Designing a nanobody against a Parvarchaeum TFAR19-related protein

The target is a DNA-binding TFAR19-related protein from Parvarchaeum, possibly a single domain of it.

Target sequence: MEYGTNDIESLEQKKQLQKMRQEVLTKFLTKEARERLGNIKYGHPELADEVENMLIQSALTGRLKTIIDDKKLKELLQAISQPKKEQKIKFEDK

The site is a largely helical surface in the latter half of this chain, and the binder is a 124-residue nanobody.

Starting binder sequence: QVKLEESGGGLVQAGGSLRLSCAASERPFGSSLAAWFRQAPGAEREFVAVIFLDIELTYYADSVKGRFTISRDNAKVTVYLQMNNLKREDTAVYFCAVTEESRQARYTENYQYWGQGTQVTVSS

Structure prediction before any mutation:
């Protein structure tokens, strides 16, 4: 009982954080940008997480004042990618 | 033609702070990225920090994350690097660079314009 109560409180805190993160991403990314970020997460989860954290931190500090479209998201992803062996990540438009 | 001029370098004791400035000579910031790089004697020039000029997002090399802050001043078209808790390994010539194209920020070949550099020396 006490074990389950502590797990419930920890899970609720985690759910609140995840909900806040999703609300920020939905507010500051266009639909197309969110779809691209979701696709990147399958192949390059660390890169996607870095971009998400950048956007969320900027939004929470009030510095992010514009909505990020797909073109800008591609620019961010390209700029911060760091292939150790000069690997290039290509992002195609449809 | 854009010309960049760094200032604010000098000698500082370990644990100290310095603030570097990079001033542009013309209305240059139609640029996408502004960055700081550094070069220690005998080493390759290495990435330090970048700012996306239109949206003020920032990204840092792991070695300086949490200690250095890149920023810009809209009124003067100046880019800054605040360096706190300086260490001996931070000793280097620091260069600012800008480019109009968004490319991989850590690679020097992707920047169109460079300053002449300012020396930062951290003593023990």
């Amino acid at each position: 009982m006490e074990y389950g109560t502590n797990d419930i409180e920890s899970l609720e805190q985690k759910k609140q954080l995840q909900k806040m993160r999703q609300e920020v991403l939905t507010k500051f990314l266009t639909k197309e940008a969110r779809e691209r970020l979701g696709n990147i997460k399958y192949g390059h989860p660390e890169l996607a997480d870095e971009v998400e954290n950048m956007l969320i931190q900027s939004a929470l500090t009030g510095r992010l004042k514009t909505i990020i479209d797909d073109k800008k998201l591609k620019e961010l992803l390209q700029a911060i990618s760091q292939p150790k062996k000069e690997q290039k990540i290509k992002f195609e438009d449809k | 033609q854009v010309k960049l001029e760094e200032s604010g370098g000098g000698l500082v004791q370990a644990g100290g702070s310095l603030r570097l400035s990079c001033a542009a000579s013309e209305r240059p910031f139609g640029s996408s990225l502004a960055a700081w790089f550094r070069q220690a004697p005998g080493a390759e020039r290495e990435f330090v920090a970048v700012i996306f000029l239109d949206i003020e997002l920032t990204y840092y090399a792991d070695s300086v994350k949490g200690r250095f802050t890149i920023s810009r001043d809209n009124a003067k078209v100046t880019v800054y690097l605040q360096m706190n808790n300086l260490k001996r390994e931070d000793t280097a010539v620091y260069f600012c660079a800008v480019t109009e194209e968004s490319r991989q920020a850590r690679y020097t070949e992707n920047y169109q314009y460079w300053g002449q550099g300012t020396q930062v020396t951290v003593s023990s």

On the target, Met54, Leu55, Ile68, Leu76, Ala79 and Ile80 offer nonpolar surface, while Glu50, Arg63 and Lys72 supply charges. The starting nanobody meets the site with its CDR2 and CDR3 loops. Numbering is sequential along each chain and follows no antibody scheme.

All structures and binding outcomes here come from computation, and none has been measured. Each trial applies its swaps to the baseline, the best binder so far.

1. Problem: Binder Phe52 rests on target Leu76 and Ala79, binder Asp54 forms a salt bridge with target Lys72, binder Leu57 covers target Met54, Leu55 and Leu76, and binder Tyr107 grazes target Pro83. What does p.Phe52Asn + p.Asp54Thr + p.Leu57Val + p.Tyr107Leu do? Solution: It brings a large predicted loss, and the starting design remains the baseline. No reliable binding arrangement emerges, plausibly because nonpolar bulk and a charge pair disappear together.

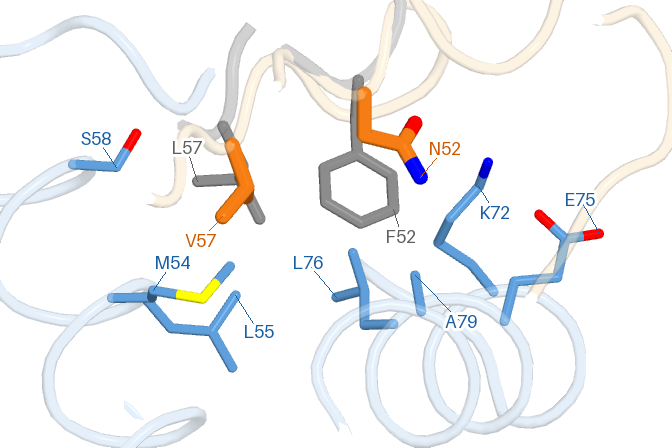
The swaps p.Leu57Val + p.Phe52Asn are overlaid on the earlier pose, with old side chains gray, new ones orange and target residues, including Met54 and Leu76, blue. Dashes in these pictures mark polar contacts in a single prediction; the description keeps to bonds found in a majority of the models.

2. Problem: Binder Ala105 lies against target Ala79, their backbones hydrogen-bonded, and binder Glu56 skims target Arg63. With the salt bridge and the light Pro83 contact also involved, how does p.Asp54Asn + p.Glu56Arg + p.Ala105Lys + p.Tyr107Trp fare? Solution: It is strongly disfavored by the calculation and is dropped. Its placement is uncertain, but added positive charge may suit a site bearing Arg63 and Lys72 poorly.

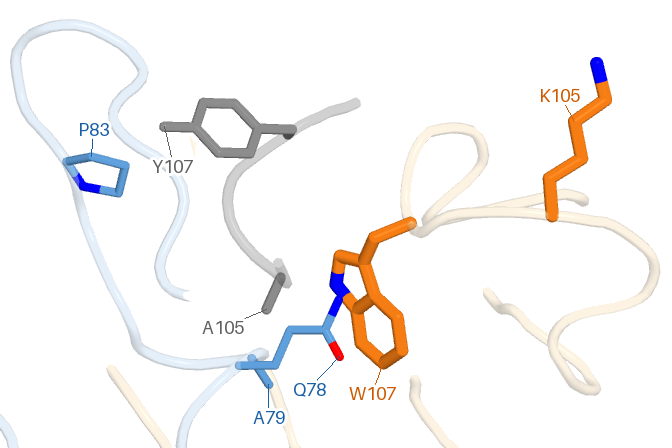
Overlaid on the earlier pose, p.Tyr107Trp + p.Ala105Lys appears beside target Gln78, Ala79 and Pro83.

3. Problem: Binder Ile55 touches target Ile68 and Lys72, while binder Ala105, Arg106 and Tyr107 meet target Ala79, Gln82 and Pro83, respectively. What follows from p.Ile55Leu + p.Ala105Met + p.Arg106Gly + p.Tyr107Gly? Solution: The variant underperforms badly in silico and is discarded. It cannot be placed with confidence; two adjacent glycines may loosen CDR3, or methionine may crowd the backbone contact.

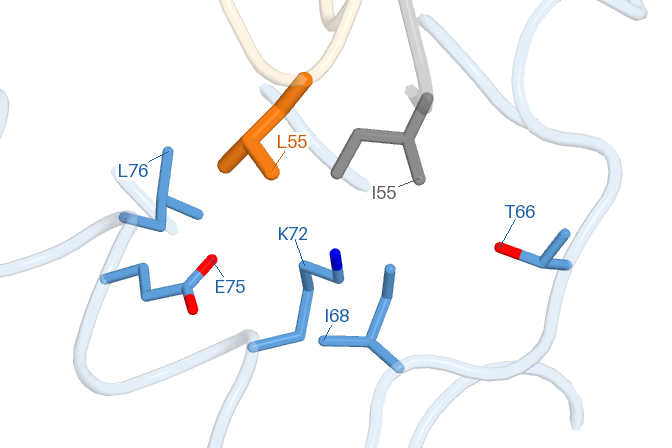
The swap p.Ile55Leu is shown with target Thr66, Ile68 and Lys72.

4. Problem: Binder Arg103 only brushes target Gln78 and Ala79, as binder Tyr107 does target Pro83. Does p.Arg103Gly + p.Tyr107Glu matter? Solution: It gives a predicted gain and becomes the baseline. Both new residues stay peripheral, binder Arg106 leaves target Gln82, and binder Asp62 approaches the like-charged target Glu50. These contacts do not explain the gain.

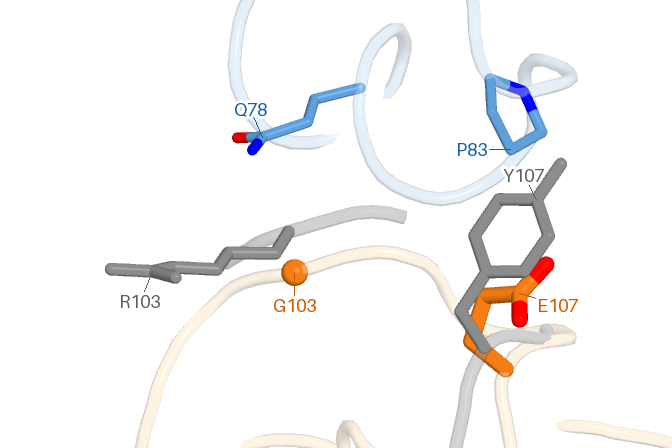
Target Gln78 and Pro83 are drawn with p.Arg103Gly + p.Tyr107Glu.

5. Problem: Binder Asp54 pairs with target Lys72, and binder Leu57 sits on target Met54, Leu55 and Leu76. What happens when both grow, in p.Asp54Glu + p.Leu57Phe? Solution: The pair is computed to be unfavorable, so the baseline stands. Phenylalanine keeps leucine's partners, but glutamate has no lasting contact, and binder Tyr59 loses target Met54. The salt bridge may depend on side-chain length as well as charge.

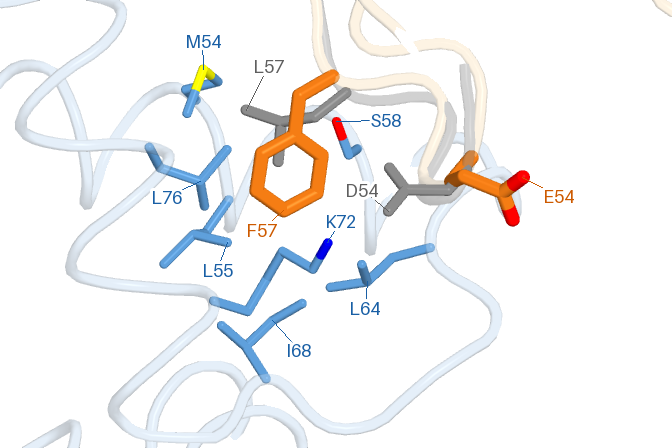
The swaps p.Leu57Phe + p.Asp54Glu appear with target Met54, Leu55, Lys72 and Leu76.

6. Problem: Binder Gly103 grazes target Gln78 and Ala79, and binder Arg106 now hydrogen-bonds to the backbone of target Ile80. How does p.Gly103Thr + p.Arg106Gln compare? Solution: It is predicted to be deleterious and is not kept. Threonine adds no contact, and glutamine merely skims target Ala79 and Ile80. The missing hydrogen bond is a possible cause, as is losing glycine's backbone freedom.

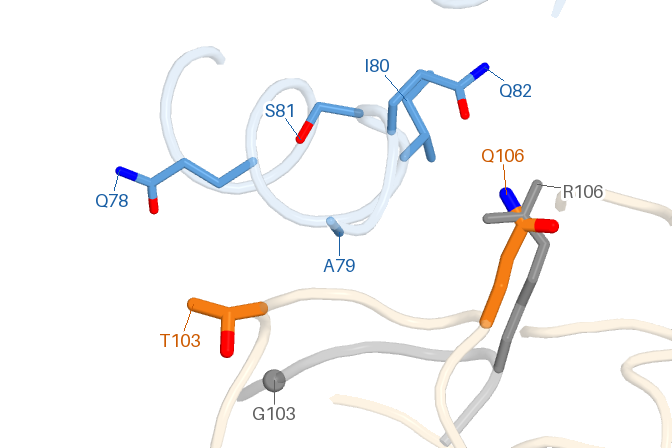
Target residues Gln78 through Gln82 accompany p.Arg106Gln + p.Gly103Thr.

7. Problem: Binder Ile55 now leans on target Thr66 and Lys72, while binder Gln104 lightly touches the target stretch from Gln78 to Pro83. What comes of p.Ile55Leu + p.Gln104Pro? Solution: The change is predicted to be roughly neutral, leaving the baseline in place. Leucine shifts to target Ile68, proline keeps faint contacts, and binder Phe52 reaches target Ile80. Contacts gained and lost may balance.

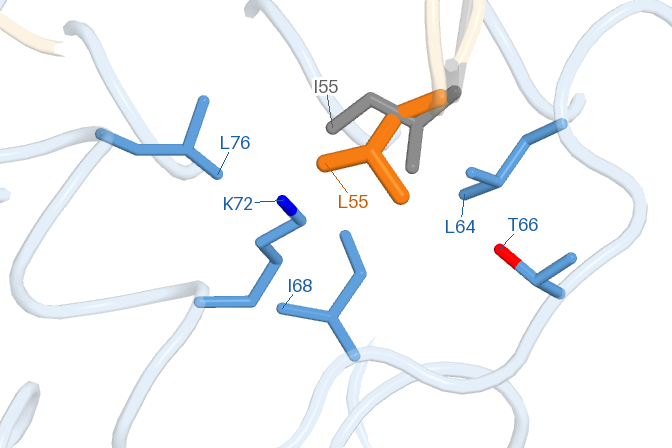
The swap p.Ile55Leu is drawn among target Thr66, Ile68, Lys72 and Leu76.

8. Problem: Binder Phe52 and Leu57 share target Leu76, binder Tyr59 covers target Glu50, Met54 and Ile80, and binder Glu107 brushes target Pro83. What is the effect of p.Phe52Gly + p.Leu57Phe + p.Tyr59Val + p.Glu107Thr? Solution: A large predicted loss rules it out. The modelled complex is unreliable, perhaps because one new ring cannot replace two removed elsewhere on the nonpolar patch.

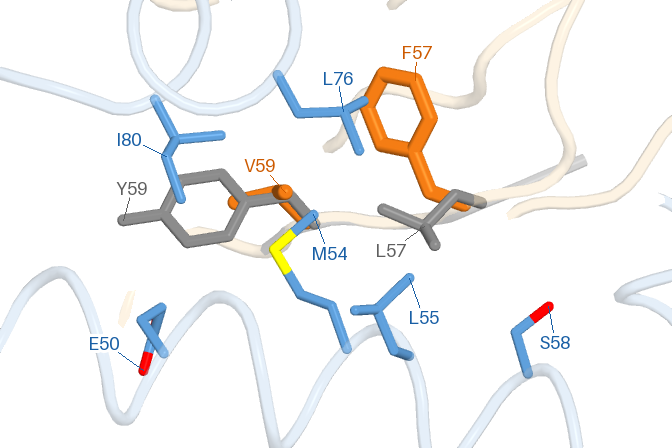
Laid onto the earlier pose, p.Leu57Phe + p.Tyr59Val is shown with target Glu50, Met54, Leu76 and Ile80.

9. Problem: Binder Asp54 and Glu107 still face target Lys72 and Pro83, respectively. How does p.Asp54Tyr + p.Glu107Leu perform? Solution: It underperforms the baseline in silico and is set aside. Tyrosine settles against target Lys72 and leucine against Pro83, while binder Ile55 loses that lysine. The new packing probably fails to repay the lost charge pairing.

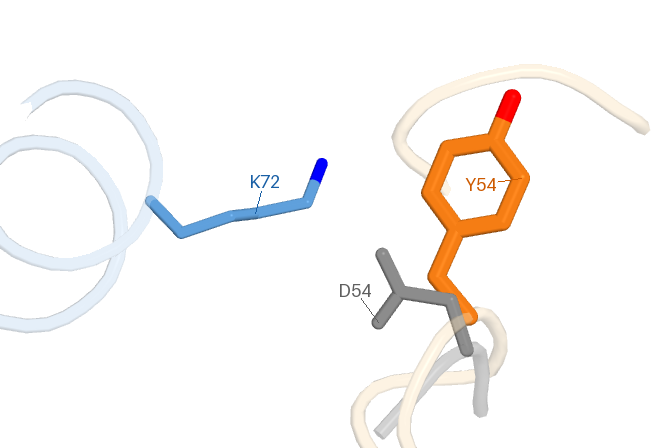
The swap p.Asp54Tyr is shown beside target Lys72.

10. Problem: Near the bridge from binder Asp54 to target Lys72, binder Glu56 grazes target Ser58 and Arg63. What about p.Asp54Trp + p.Glu56Ser? Solution: The calculation disfavors it, and the baseline holds. Tryptophan lies across target Lys72 and Leu76, serine skims target Arg63, and binder Ile55 trades target Lys72 for Leu64. Again, a ring seems a poor substitute for the salt bridge.

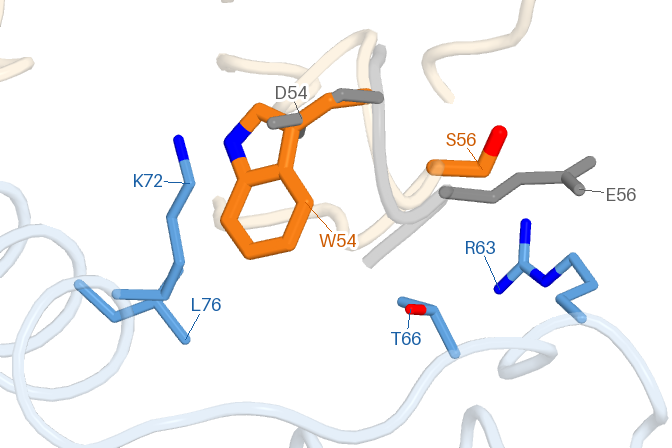
Target Arg63, Lys72 and Leu76 are drawn with p.Asp54Trp + p.Glu56Ser.

11. Problem: Binder Ser32 and Ala34, in CDR1, have no stable target contact. Binder Ile55 meets target Thr66 and Lys72, and binder Gln104 skims target Pro83 and its neighbors. What does p.Ser32Gly + p.Ala34Leu + p.Ile55Leu + p.Gln104Arg do? Solution: The set is computed to be favorable, and all four swaps enter the baseline. Binder Leu55 rests on target Ile68, binder Arg104 on target Pro83, and binder Phe52 adds target Met54 and Ile80. Better seating on the nonpolar patch may be responsible, though no single swap can be credited.

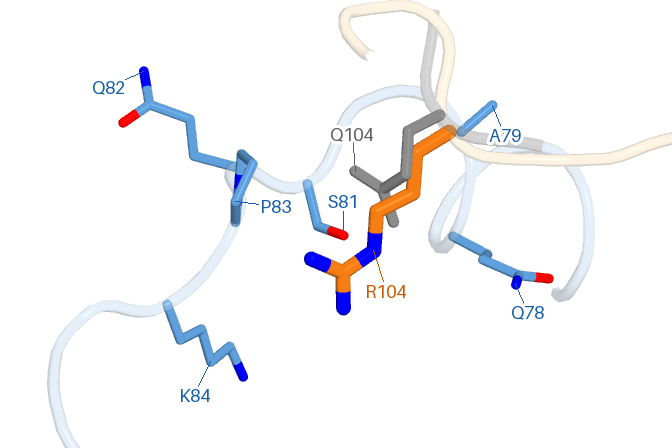
The swap p.Gln104Arg appears with target Gln78, Ser81, Gln82 and Pro83.

12. Problem: Neither binder Ser31 nor Thr108 touches the target consistently. Does p.Ser31Asn + p.Thr108Pro make a difference? Solution: It is predicted to be about neutral and is not adopted. The new residues also lack steady contact, which may be why little changes.

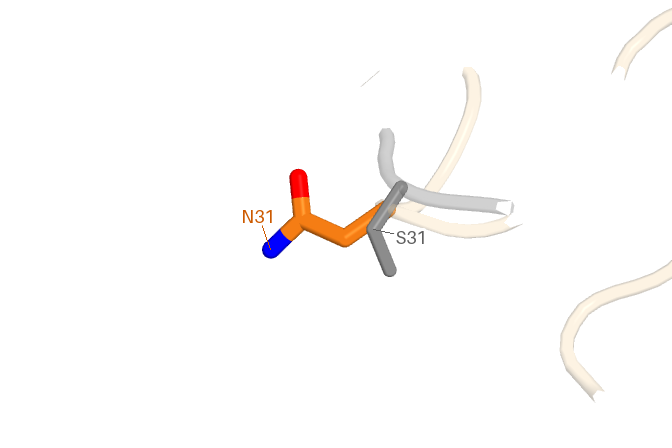
The swap p.Ser31Asn is shown with no target residue near enough to draw.

13. Problem: Binder Ser31 remains outside the interface, while binder Ala105 meets target Ala79 through packing and a backbone hydrogen bond. How does p.Ser31Asn + p.Ala105Val fare? Solution: It outperforms the baseline in silico and replaces it. Valine preserves both interactions, and asparagine makes none. Binder Tyr59 gains packing and a hydrogen bond with target Glu50, while binder Ser102 stops packing against target Glu75. A snugger fit by valine is plausible given trial 12, but neither swap is tested alone.

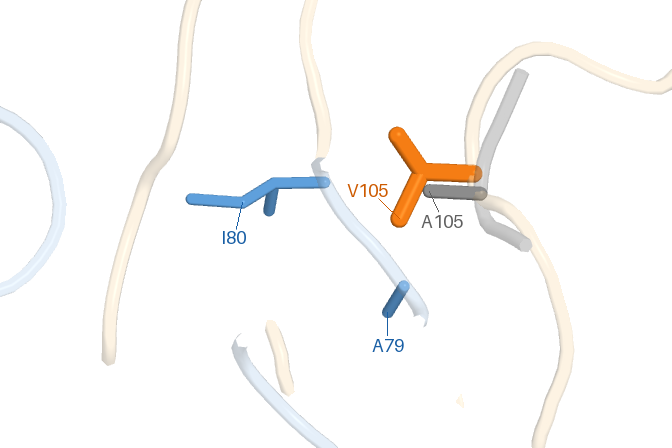
Target Ala79 and Ile80 are drawn beside p.Ala105Val.

14. Problem: Binder Thr58 brushes target Met54, and binder Tyr59 spans target Glu50, Met54 and Ile80, hydrogen-bonding to the glutamate. What results from p.Thr58Ser + p.Tyr59His? Solution: The pair is predicted to be beneficial and is carried forward. Both positions keep their contacts, while binder Asp62 no longer sits close to target Glu50. Reduced repulsion between those acids may contribute.

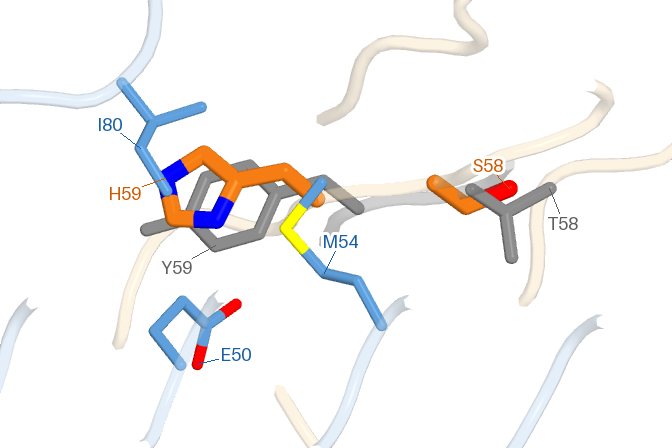
The swaps p.Tyr59His + p.Thr58Ser appear with target Glu50, Met54 and Ile80.

15. Problem: Binder Phe52 now covers target Met54, Leu76, Ala79 and Ile80, and binder Leu55 covers target Thr66, Ile68 and Lys72. Binder Arg104 and Val105 lie by target Ala79. What follows from p.Phe52Lys + p.Leu55Thr + p.Arg104Ile + p.Val105Met? Solution: The predicted loss is large, and the baseline stays. No dependable pose is found. Burying lysine's charge in nonpolar surroundings is one likely cost, and methionine's length may be another.

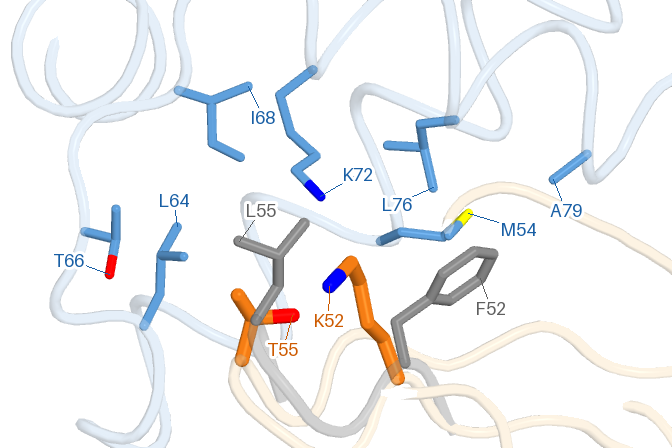
Superposed on the earlier pose, p.Phe52Lys + p.Leu55Thr is shown with target Met54, Ile68, Lys72 and Leu76.

16. Problem: With binder Phe52 on the patch around target Leu76 and binder Leu55 beside target Ile68 and Lys72, how does p.Phe52Ile + p.Leu55Asp compare? Solution: It is computed to be highly unfavorable and is rejected. Aspartate gains a hydrogen bond to target Thr66 and a salt bridge to Lys72, but isoleucine scarcely reaches target Met54 and Leu76. The new polar bonds apparently cannot offset the lost nonpolar packing.

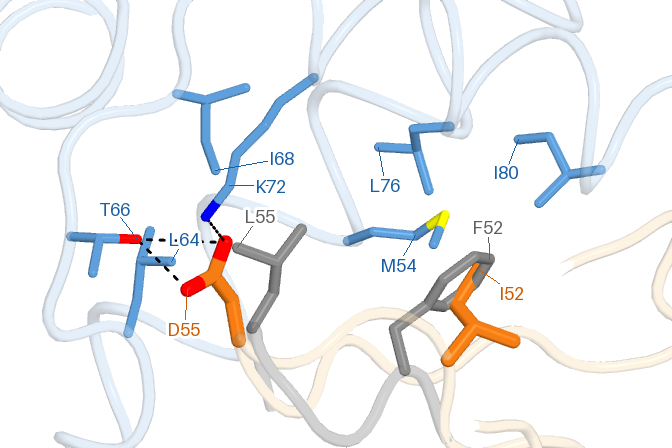
Target Met54, Thr66, Lys72 and Leu76 are drawn with p.Leu55Asp + p.Phe52Ile.

17. Problem: Binder Asp54 pairs with target Lys72, and binder Glu56 now rests on target Arg63 and makes a backbone hydrogen bond to target Ser58. Binder Pro28 and Glu100 lack stable target contacts. What does p.Pro28Leu + p.Asp54Ser + p.Glu56Gly + p.Glu100Asp do? Solution: It is disfavored by the calculation and is left behind. Glycine keeps the backbone bond, but the salt bridge and Arg63 packing vanish, and binder Leu55 loses target Ile68 and Lys72. This suggests a looser hold by CDR2.

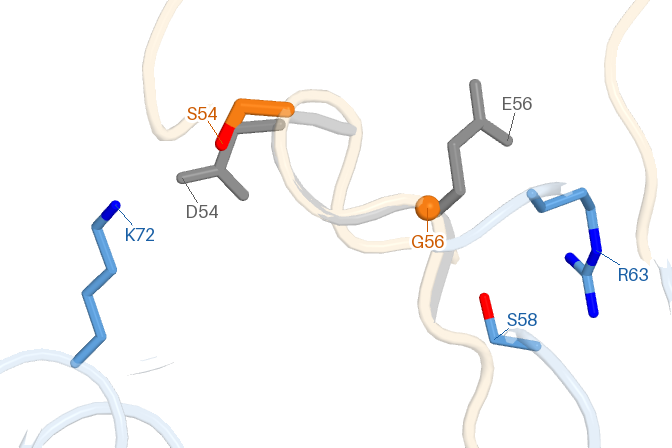
The swaps p.Glu56Gly + p.Asp54Ser appear with target Ser58, Arg63 and Lys72.

18. Problem: Binder Phe52 sits on the nonpolar patch, binder Asp54 and Leu55 both meet target Lys72, and binder Ser58 grazes target Met54. What comes of p.Phe52Val + p.Asp54Ser + p.Leu55Phe + p.Ser58Leu? Solution: It is predicted to be strongly deleterious, so the baseline is unchanged. Its contacts cannot be assigned reliably, but extra bulk nearby probably cannot replace the original ring and charge pair.

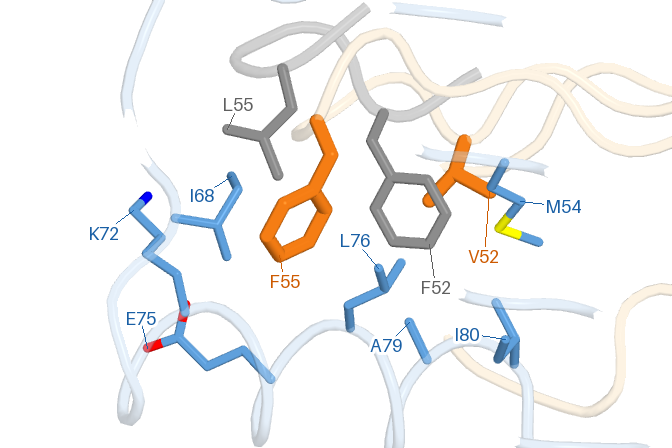
Target Met54, Ile68, Leu76 and Ile80 accompany p.Leu55Phe + p.Phe52Val.

19. Problem: Binder Arg104 skims target Gln78, Ala79, Ser81 and Pro83, while binder Val105 nestles against target Ala79 and bonds to its backbone. How does p.Arg104Asn + p.Val105Asp perform? Solution: It underperforms sharply in silico and is not kept. Asparagine hydrogen-bonds to the target backbone at Ala79 and Ser81 and touches Pro83; aspartate keeps the backbone bond and meets target Ile80. The contacts alone do not explain the loss, though removing water from aspartate's charge could be costly.

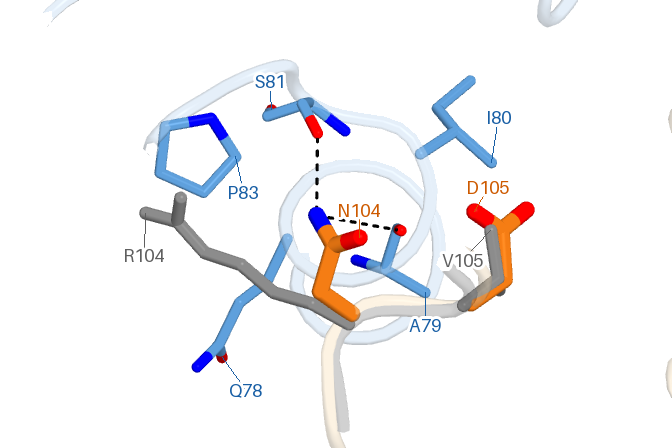
The swaps p.Arg104Asn + p.Val105Asp are drawn with target Ala79, Ile80, Ser81 and Pro83.

The best design overall is the baseline from trial 14, which far outperforms the start in silico and has a confidently modelled interface. It carries p.Ser31Asn + p.Ser32Gly + p.Ala34Leu + p.Ile55Leu + p.Thr58Ser + p.Tyr59His + p.Arg103Gly + p.Gln104Arg + p.Ala105Val + p.Tyr107Glu.

Final binder sequence: QVKLEESGGGLVQAGGSLRLSCAASERPFGNGLLAWFRQAPGAEREFVAVIFLDLELSHYADSVKGRFTISRDNAKVTVYLQMNNLKREDTAVYFCAVTEESGRVRETENYQYWGQGTQVTVSS

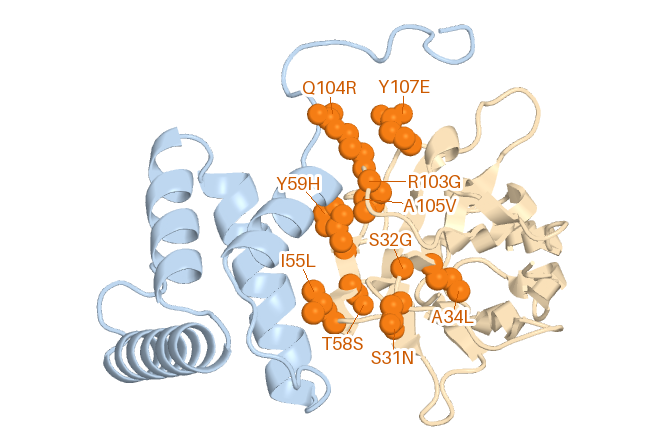
The final complex shows the target in pale blue and the binder in pale orange, with side chains that differ from the start as orange spheres.

The predictions favor a binder that covers the target's nonpolar patch with CDR2, although swaps always come in groups here, so each positional preference is an inference. Binder Phe52 supplies a ring over target Met54, Leu76, Ala79 and Ile80, with binder Leu57 alongside and Leu55 reaching target Ile68. Around this core, they favor the short acid Asp54 opposite target Lys72, Glu56 against target Arg63, and a hydrogen-bonding ring, His59, at target Glu50. The binder framework adds a salt bridge from Lys65 to target Glu50 and a backbone hydrogen bond from Arg72 to target Arg63. In CDR3, the favored arrangement has a compact nonpolar residue such as Val105 on target Ala79, with Arg106 retained near target Gln82.

The changes to avoid are those that recur among the predicted losses: removing the binder's ring at 52, replacing its Asp54 even with glutamate, and putting a long or charged side chain at 105. Extra polar bonds do not appear to compensate for giving up well-fitted nonpolar contact.